# Mutating a minibinder against a Caudoviricetes protein

The target is the nucleotide modification associated domain-containing protein from Caudoviricetes.

Target sequence: MNDAQKHEKIIEEIHDMFIKKNADYGNSFEKSLDEWGLIVSAMRVQEKLDRVKTSLKHELKVKDESVEDSFLDIANYAIMTVMWLRKEKEKKEESMTYEEYEANLDKKATDERILWK

Starting minibinder: NLDLSEEELSALLRKVVEEKPTSEEEAQAIAEEVLIEVAKKNGMDVEDEDLKEYIKSRGKNFAKILISWLKALKANQ

Backbone model:
């Protein structure tokens, strides 16, 4: 089996994981992304990386998630994040048809992006 | 292990952000309070020293990620 076939097989495994999780949780991760944006993706990825680090430190831990499983979870979170980003782009393009009249008329507005302060 | 549901993670984020901490240490302290309440609701012994150490580590990591990402978003303005 060549590298492209190995890669495709892993993609199929990740897809099966997504299907099972979606059936169990009803897109709860998408709802979290809708509310919080990318920070929830970062937190879930970091949780899996922390489990990898713990597994590498503790040779005798029997209940730790495998390193492979952690990276499969990371890959699935990344794919779901891309799916969400594409939906956000579609929403922005749709609202842009309505906002072109108002945004172009308001030339005095300062575009300030204020983080949580 | 204290695995947060998406609802619990959202509640943790909301609580910490809404209290408007002025330092990473303050954000960590707020996160630890929330994690203790989640642990209580799950029937864990919050006086257990291993659990206390775990919650401290989780709160520290949460605060670090939160502050780092808020700074990254602000830097792109």
């Amino acid at each position: 089996m060549n590298d492209a076939q190995k890669h495709e097989k892993i993609i199929e495994e990740i897809h099966d994981m997504f299907i099972k999780k979606n059936a169990d949780y009803g897109n709860s991760f998408e709802k979290s992304l809708d509310e919080w944006g990318l920070i929830v993706s970062a937190m879930r990825v970091q949780e899996k990386l922390d489990r990898v680090k713990t597994s590498l430190k503790h040779e005798l831990k029997v209940k730790d998630e495998s390193v492979e499983d952690s990276f499969l979870d990371i890959a699935n979170y990344a794919i779901m994040t891309v799916m969400w980003l594409r939906k956000e782009k579609e929403k922005k393009e749709e609202s842009m048809t309505y906002e072109e009249y108002e945004a172009n008329l308001d030339k005095k507005a300062t575009d300030e992006r204020i983080l949580w302060k | 292990n204290l695995d947060l549901s998406e609802e619990e993670l959202s509640a943790l984020l909301r609580k910490v952000v809404e209290e408007k901490p002025t330092s990473e240490e303050e954000a960590q302290a707020i996160a630890e309070e929330v994690l203790i309440e989640v642990a209580k609701k799950n029937g864990m012994d919050v006086e257990d020293e291993d659990l206390k150490e775990y919650i401290k580590s989780r709160g520290k990591n949460f605060a670090k990620i939160l502050i780092s990402w808020l700074k990254a978003l602000k830097a792109n303005q």

Nothing here was measured: all structures and binding effects are computational predictions.

## 1. Candidate E6D/K41S

E6D/K41S gives a predicted gain in affinity. Binder Glu6, in helix 1, rests against target Ser28 and Phe29, hydrogen-bonds to Ser32 and forms a salt bridge with Arg44. The shorter Asp6 keeps the packing and salt bridge but hydrogen-bonds to Ser28 and the Phe29 backbone instead. Binder Leu9 also adds packing against target Met43 and Arg44. Position 41, in helix 2, has no lasting target contact, so a closer fit around Asp6 is the likelier explanation. Both mutations carry forward into the running best.

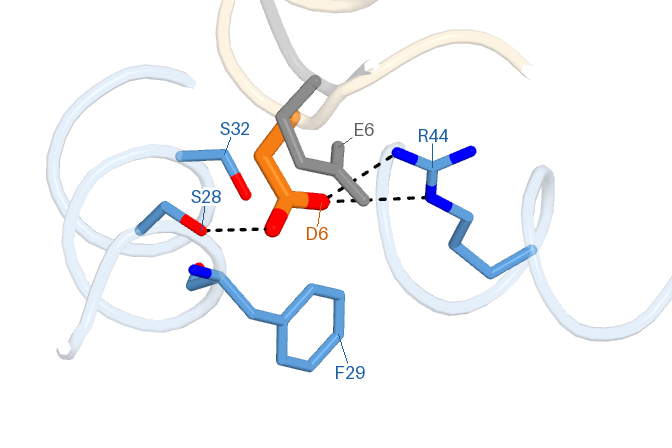
E6D beside target Ser28, Phe29, Ser32 and Arg44, with the old side chain gray, the new one orange and target residues blue. The close-ups each come from a single predicted structure, whose polar contacts are dashed; the discussion ignores those that don't recur across predictions.

## 2. Candidate D6L/E7W

D6L/E7W is expected to weaken binding greatly, and the complex can no longer be modelled reliably. Leucine cannot supply binder Asp6's hydrogen bonds or its salt bridge to target Arg44. Next door, bulky tryptophan replaces a glutamate that only grazes target Ser28. Either mutation could be responsible, and both are dropped.

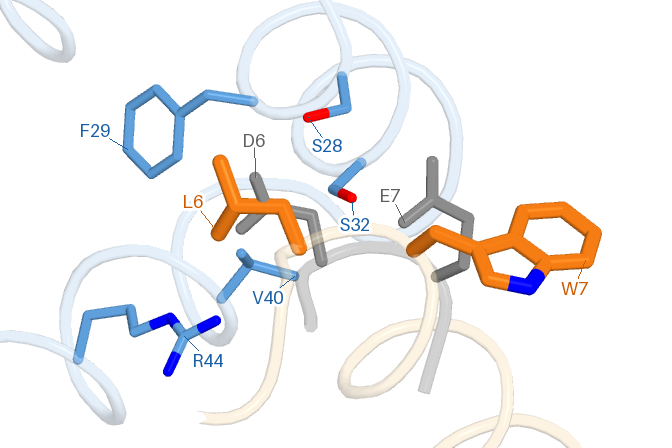
D6L/E7W with target Ser28, Phe29, Ser32, Val40 and Arg44.

## 3. Candidate L13F/L70K

Here L13F/L70K keeps predicted binding about steady. Binder Leu13, in helix 1, lies against target Trp36 and Met43. Phenylalanine keeps both and reaches Ile39, which binder Ile65 now touches too. Position 70, in helix 3, stays clear of the target. This hydrophobic patch apparently has room for a ring, but with no clear gain, the running best stands.

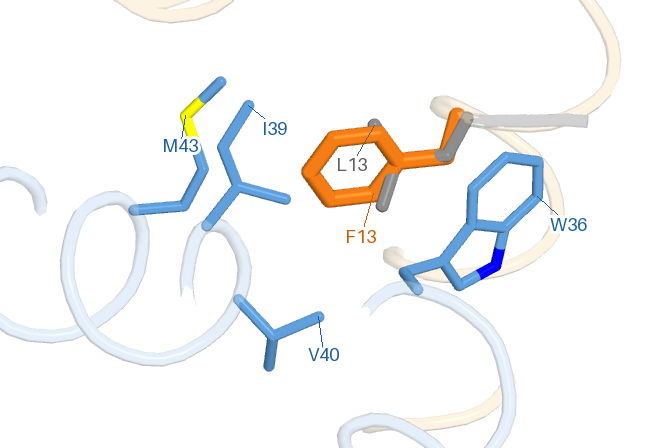
L13F with target Trp36, Ile39, Val40 and Met43.

## 4. Candidate L13D/F62W

The L13D/F62W variant is modelled as a worse binder than the running best. Binder Asp13 still touches target Trp36 but leaves Met43, hydrogen-bonding to Ser32 and pairing with Arg44. In helix 3, Trp62 meets target Met43 as Phe62 did. The binder shifts, gaining some contacts but losing the backbone hydrogen bonds from its Leu4 and Ser5 to target Arg44. The new polar contacts probably fail to repay the cost of a charge beside a hydrophobic patch.

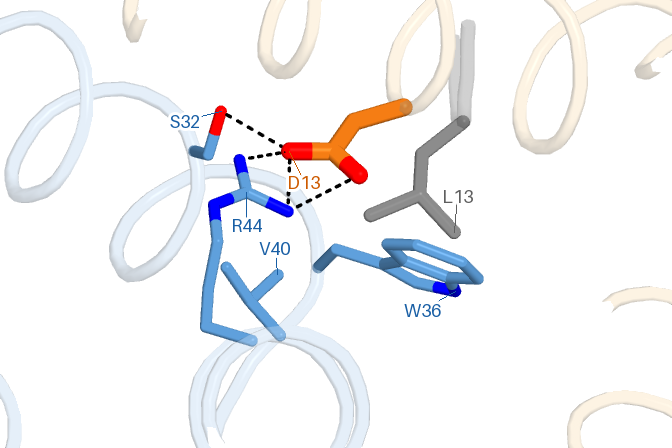
L13D with target Ser32, Trp36, Val40 and Arg44, the old binder overlaid on the new pose.

## 5. Candidate D6I/I67R

D6I/I67R brings a predicted loss of affinity. Binder Ile6 lies against target Phe29, Arg44 and Tyr77 but offers none of aspartate's polar bonds. Arg67, in helix 3, reaches target Trp116, whereas Ile67 had no lasting contact. The binder moves, and its Asn61 loses a hydrogen bond to target Asp50. Packing alone seems a poor substitute for the charge at position 6.

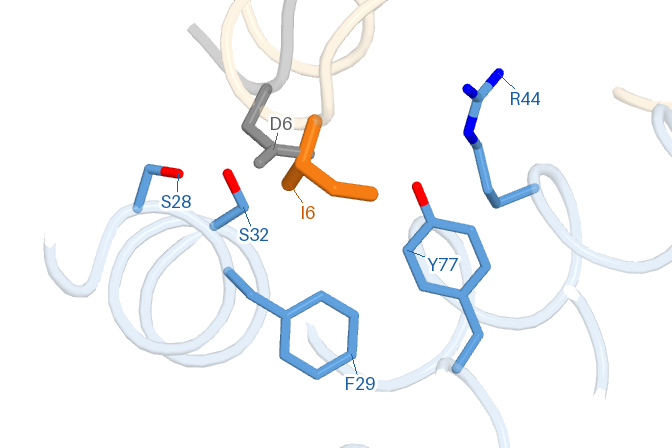
D6I with target Ser28, Phe29, Ser32, Arg44 and Tyr77.

## 6. Candidate R58N/L73F

R58N/L73F is expected to weaken binding. In helix 3, binder Arg58 forms a salt bridge with target Glu47, which the short, neutral asparagine gives up. Phe73 reaches target Leu38 and Ile39, where Leu73 had no lasting contact, but binder Trp69 loses its hold on Leu38. The ring may merely displace existing packing while the salt bridge goes unreplaced.

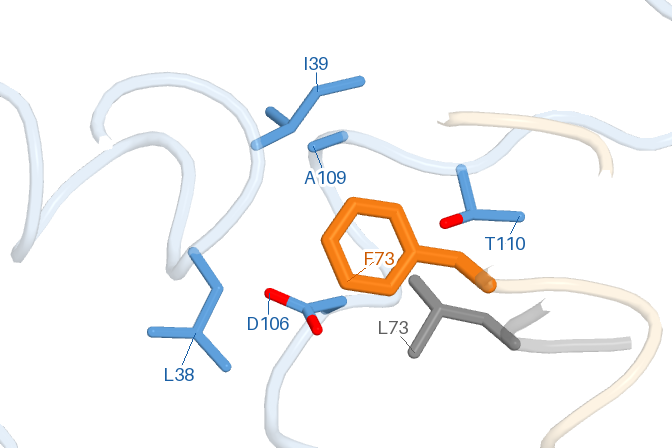
L73F with target Leu38, Ile39, Asp106, Ala109 and Thr110.

## 7. Candidate S10M/N61Y

Here S10M/N61Y lowers predicted binding. In helix 1, binder Ser10 hydrogen-bonds to target Trp36; methionine trades that bond for packing against Ser32, Glu35 and Trp36. In helix 3, Tyr61 keeps asparagine's hydrogen bond to target Asp50 and adds packing there. The binder shifts, and its Trp69 leaves target Leu38. The larger side chains may disturb the fit between the helices.

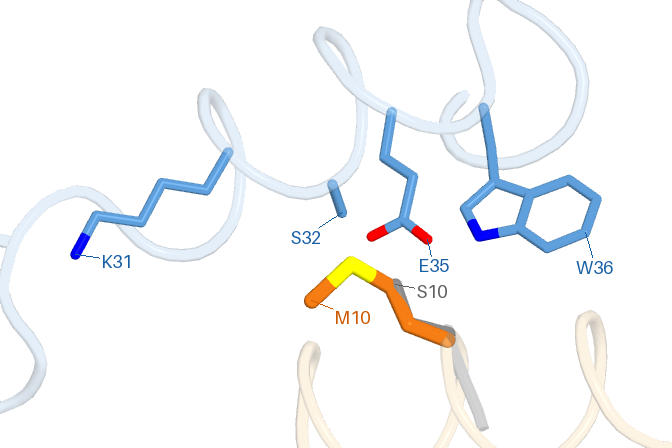
S10M with target Lys31, Ser32, Glu35 and Trp36.

## 8. Candidate V17L/S23T

The V17L/S23T variant is predicted to bind the target less well than the running best. Binder position 17, in helix 1, touches target Trp36 as either valine or leucine. Loop position 23 stays away from the target with either side chain. The contacts do not explain this loss.

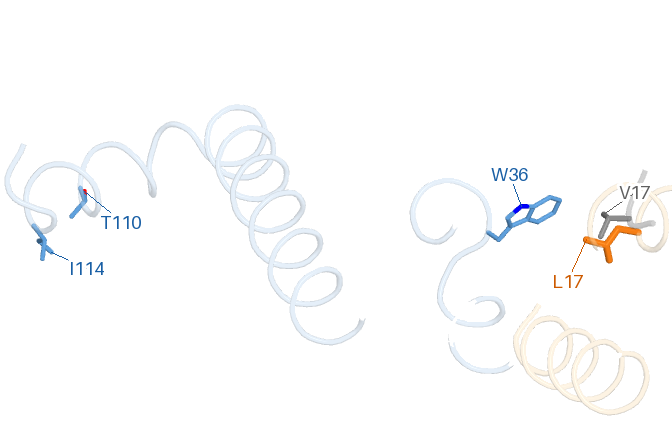
V17L with target Trp36, Thr110 and Ile114.

## 9. Candidate L13G/E24L

L13G/E24L causes a large predicted loss of affinity, leaving no trustworthy model of the complex. Glycine removes the binder side chain that covers target Trp36 and Met43, and it also tends to destabilize helices. Binder Glu24, in helix 2, has no lasting target contact to lose, so position 13 is the stronger suspect.

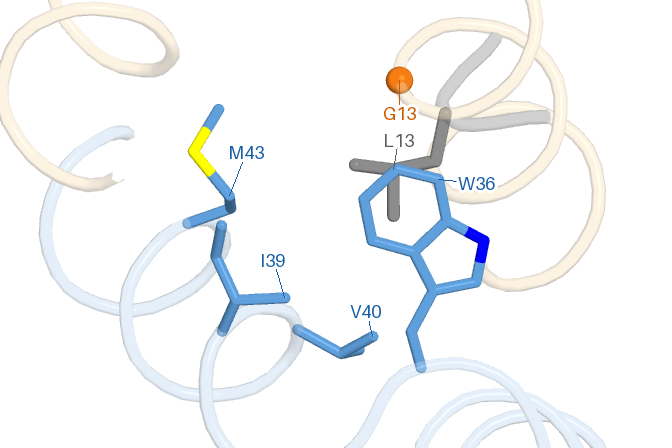
L13G with target Trp36, Ile39, Val40 and Met43.

## 10. Candidate L9S/L13E

L9S/L13E is expected to weaken binding sharply, and the binder's placement becomes uncertain. Binder Leu9 lies against target Val40, Met43 and Arg44, while Leu13, one helical turn along, covers Trp36 and Met43. A small polar residue and a charged one probably strip this face of helix 1 of its hydrophobic grip.

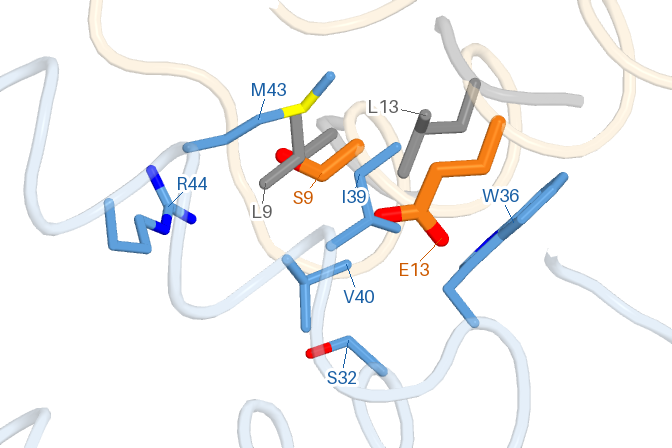
L9S/L13E, overlaid on the earlier design's pose, with target Ser32, Trp36, Ile39, Val40, Met43 and Arg44.

## 11. Candidate D6N/L9N

Here D6N/L9N lowers predicted binding severely, with no dependable bound structure. At binder position 6, asparagine has aspartate's shape but lacks the charge that pairs with target Arg44. At position 9, it puts a polar amide where leucine met target Val40 and Met43. Both plausibly hurt, but their shares cannot be separated.

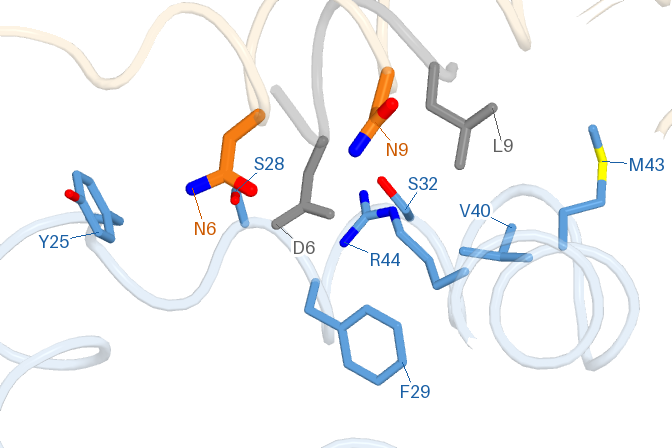
D6N/L9N with target Tyr25, Ser28, Phe29, Ser32, Val40, Met43 and Arg44.

## 12. Candidate I67V/Q77L

The I67V/Q77L variant is predicted to bind about as well as the running best. Neither binder position 67, in helix 3, nor the C-terminal position 77 has a lasting target contact before or after, which fits the unchanged result. The mutations are not kept.

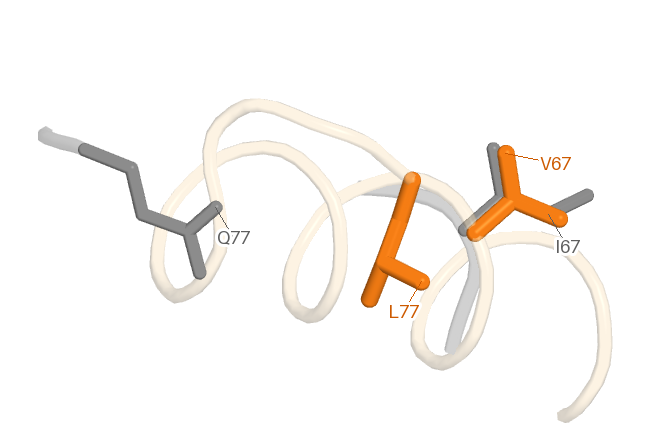
I67V/Q77L, the old binder overlaid on the new pose, with no target residue near enough to draw.

## 13. Candidate K20L/P21K

K20L/P21K produces a large predicted loss of affinity and no convincing complex. Binder Lys20 and Pro21 sit in the loop after helix 1 and have no lasting target contact, so lost contacts offer no explanation. Proline restricts the backbone, and replacing it might loosen the turn that positions the helices.

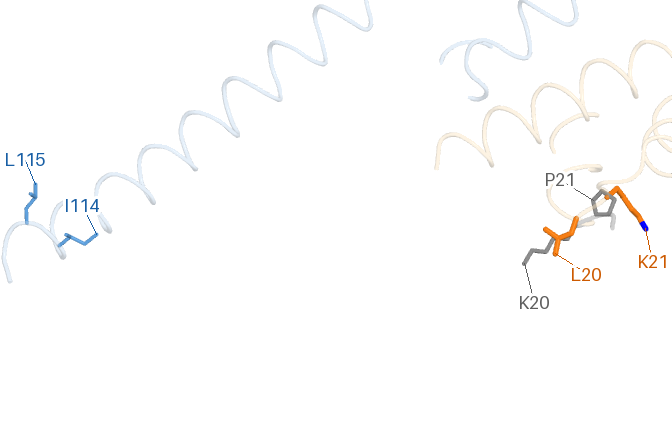
K20L/P21K with target Ile114 and Leu115.

## 14. Candidate D3N/L66Q

D3N/L66Q is expected to weaken binding. In the binder's N-terminal loop, Asp3 forms a salt bridge with target Arg51 but sits near the like-charged Glu47. Asparagine removes that repulsion and keeps only a hydrogen bond to Arg51. In helix 3, Leu66 rests on target Ile39, whereas Gln66 meets Met43. The lost ion pair and the amide on a hydrophobic surface could each contribute.

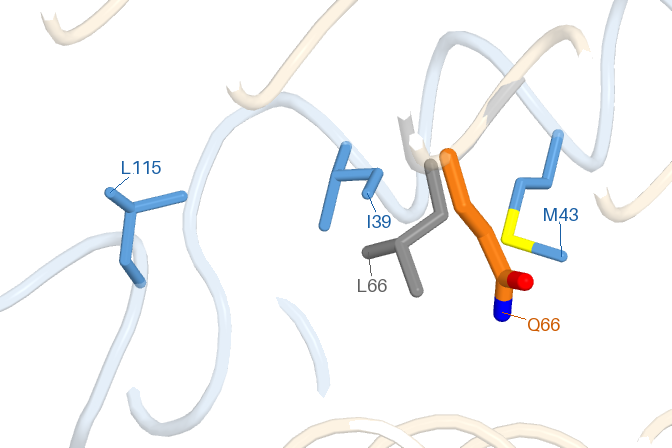
L66Q with target Ile39, Met43 and Leu115.

## 15. Candidate E24D/F62L

Here E24D/F62L lowers predicted binding. Binder Phe62 lies against target Met43, which the smaller leucine only brushes. Binder Leu66 picks up contact with Met43, but Asp6 loses its packing on target Phe29, and Leu9 its packing on Arg44. Position 24 remains off the interface, so the missing ring, a good partner for methionine's sulfur, is the likelier cause.

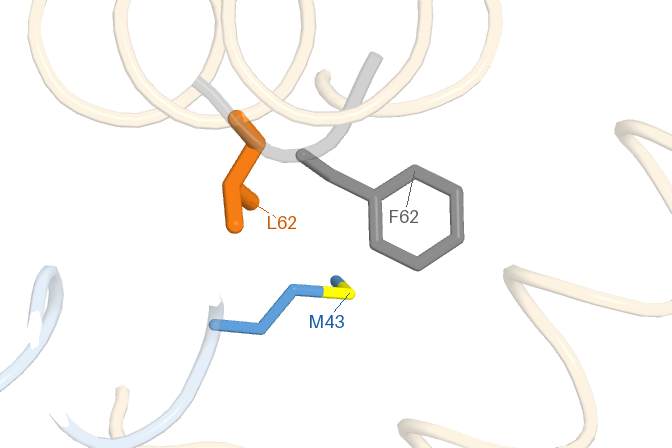
F62L with target Met43.

## 16. Candidate L9V/L73F

The L9V/L73F variant is modelled as a weaker binder than the running best. Binder Val9 hardly reaches target Val40 and Arg44 and loses leucine's contact with Met43, while binder Ser5 loses its backbone hydrogen bond to Arg44. Phe73 this time only skims target Thr110. Position 9 seems to need leucine's reach, although L73F, present in two weaker candidates, may share the blame.

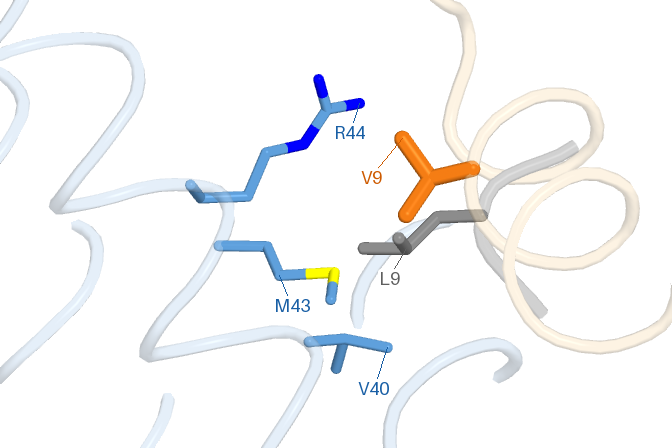
L9V with target Val40, Met43 and Arg44.

## 17. Candidate S68E/K71E

S68E/K71E yields a large predicted gain in affinity. Neither helix 3 position has a lasting target contact before or after. Elsewhere, binder Asp3 gains a salt bridge to target Lys48 and packing on Glu47, and binder Leu4 gains a backbone hydrogen bond to Glu47. Binder Asp6 lets go of target Phe29, and Leu13 of Met43.

The glutamates make the binder more negative and might alter long-range electrostatics or helix stability, but no direct contact explains the gain. Both carry forward into the new running best.

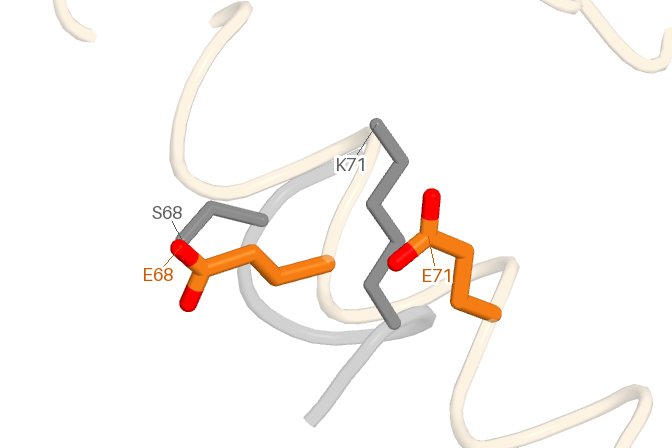
S68E/K71E, with no target residue near enough to draw.

## 18. Candidate I36T/K56R

I36T/K56R is expected to weaken binding. Binder positions 36, in helix 2, and 56, in helix 3, lack lasting target contacts in both designs. Any effect is presumably indirect, perhaps through the binder's own fold, and the mutations are dropped.

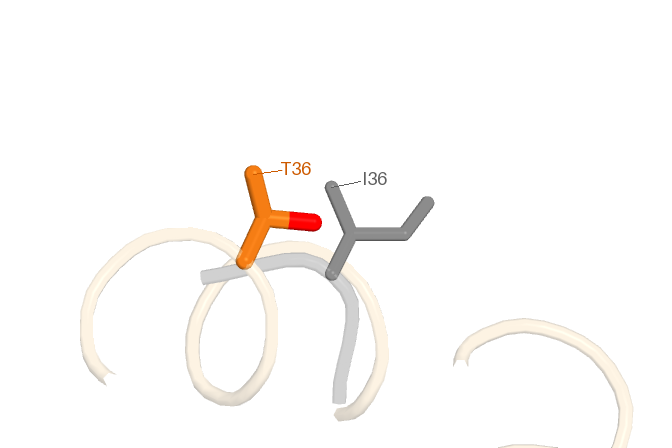
I36T, with no target residue near enough to draw.

## 19. Candidate I36T/L73K

Here I36T/L73K leaves predicted binding roughly unchanged. Neither binder position engages the target before or after. Thr36 is tolerated in this pairing, which hints that K56R caused the previous loss, unless Lys73 compensates here. The running best stands.

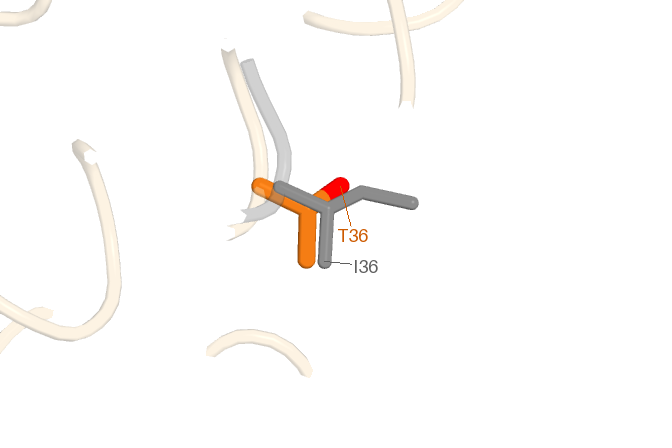
I36T, again with no target residue close enough to show.

## The best design

The best design is candidate 17, which carries E6D/K41S/S68E/K71E. It is predicted to bind far better than the starting design, and its interface is modelled with confidence.

Final sequence: NLDLSDEELSALLRKVVEEKPTSEEEAQAIAEEVLIEVAKSNGMDVEDEDLKEYIKSRGKNFAKILIEWLEALKANQ

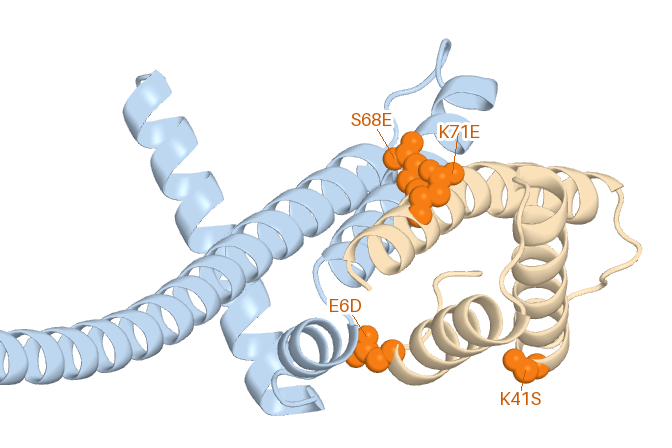
The whole final complex, with the target pale blue, the binder pale orange and side chains that differ from the start as orange spheres.

## What this target wants

Because the mutations came in pairs, preferences at single positions are inferences. The predictions favor a hydrophobic center over target Trp36, Ile39, Val40 and Met43. Binder helix 1 supplies leucine at 9 and leucine or phenylalanine at 13, and helix 3 supplies Phe62, Ile65, Leu66 and Trp69.

Around that center, they favor matched charges and hydrogen bonds. Binder Asp6 pairs with target Arg44, Asp3 with Lys48 and Arg51, Arg14 with Glu35, and Arg58 with Glu47 and Asp50. Binder Ser10 and Asn61 hydrogen-bond to target Trp36 and Asp50 respectively, while the backbone of binder Leu4 and Ser5 holds target Arg44. Away from the interface, glutamates at binder positions 68 and 71 are favored together.

The predictions argue against smaller or polar residues at binder positions 9 and 13, neutralizing Asp3, Asp6 or Arg58, replacing Phe62, and enlarging Ser10 and Asn61 together. They also favor leaving the binder's Lys20–Pro21 loop intact, even though it makes no lasting contact with the target.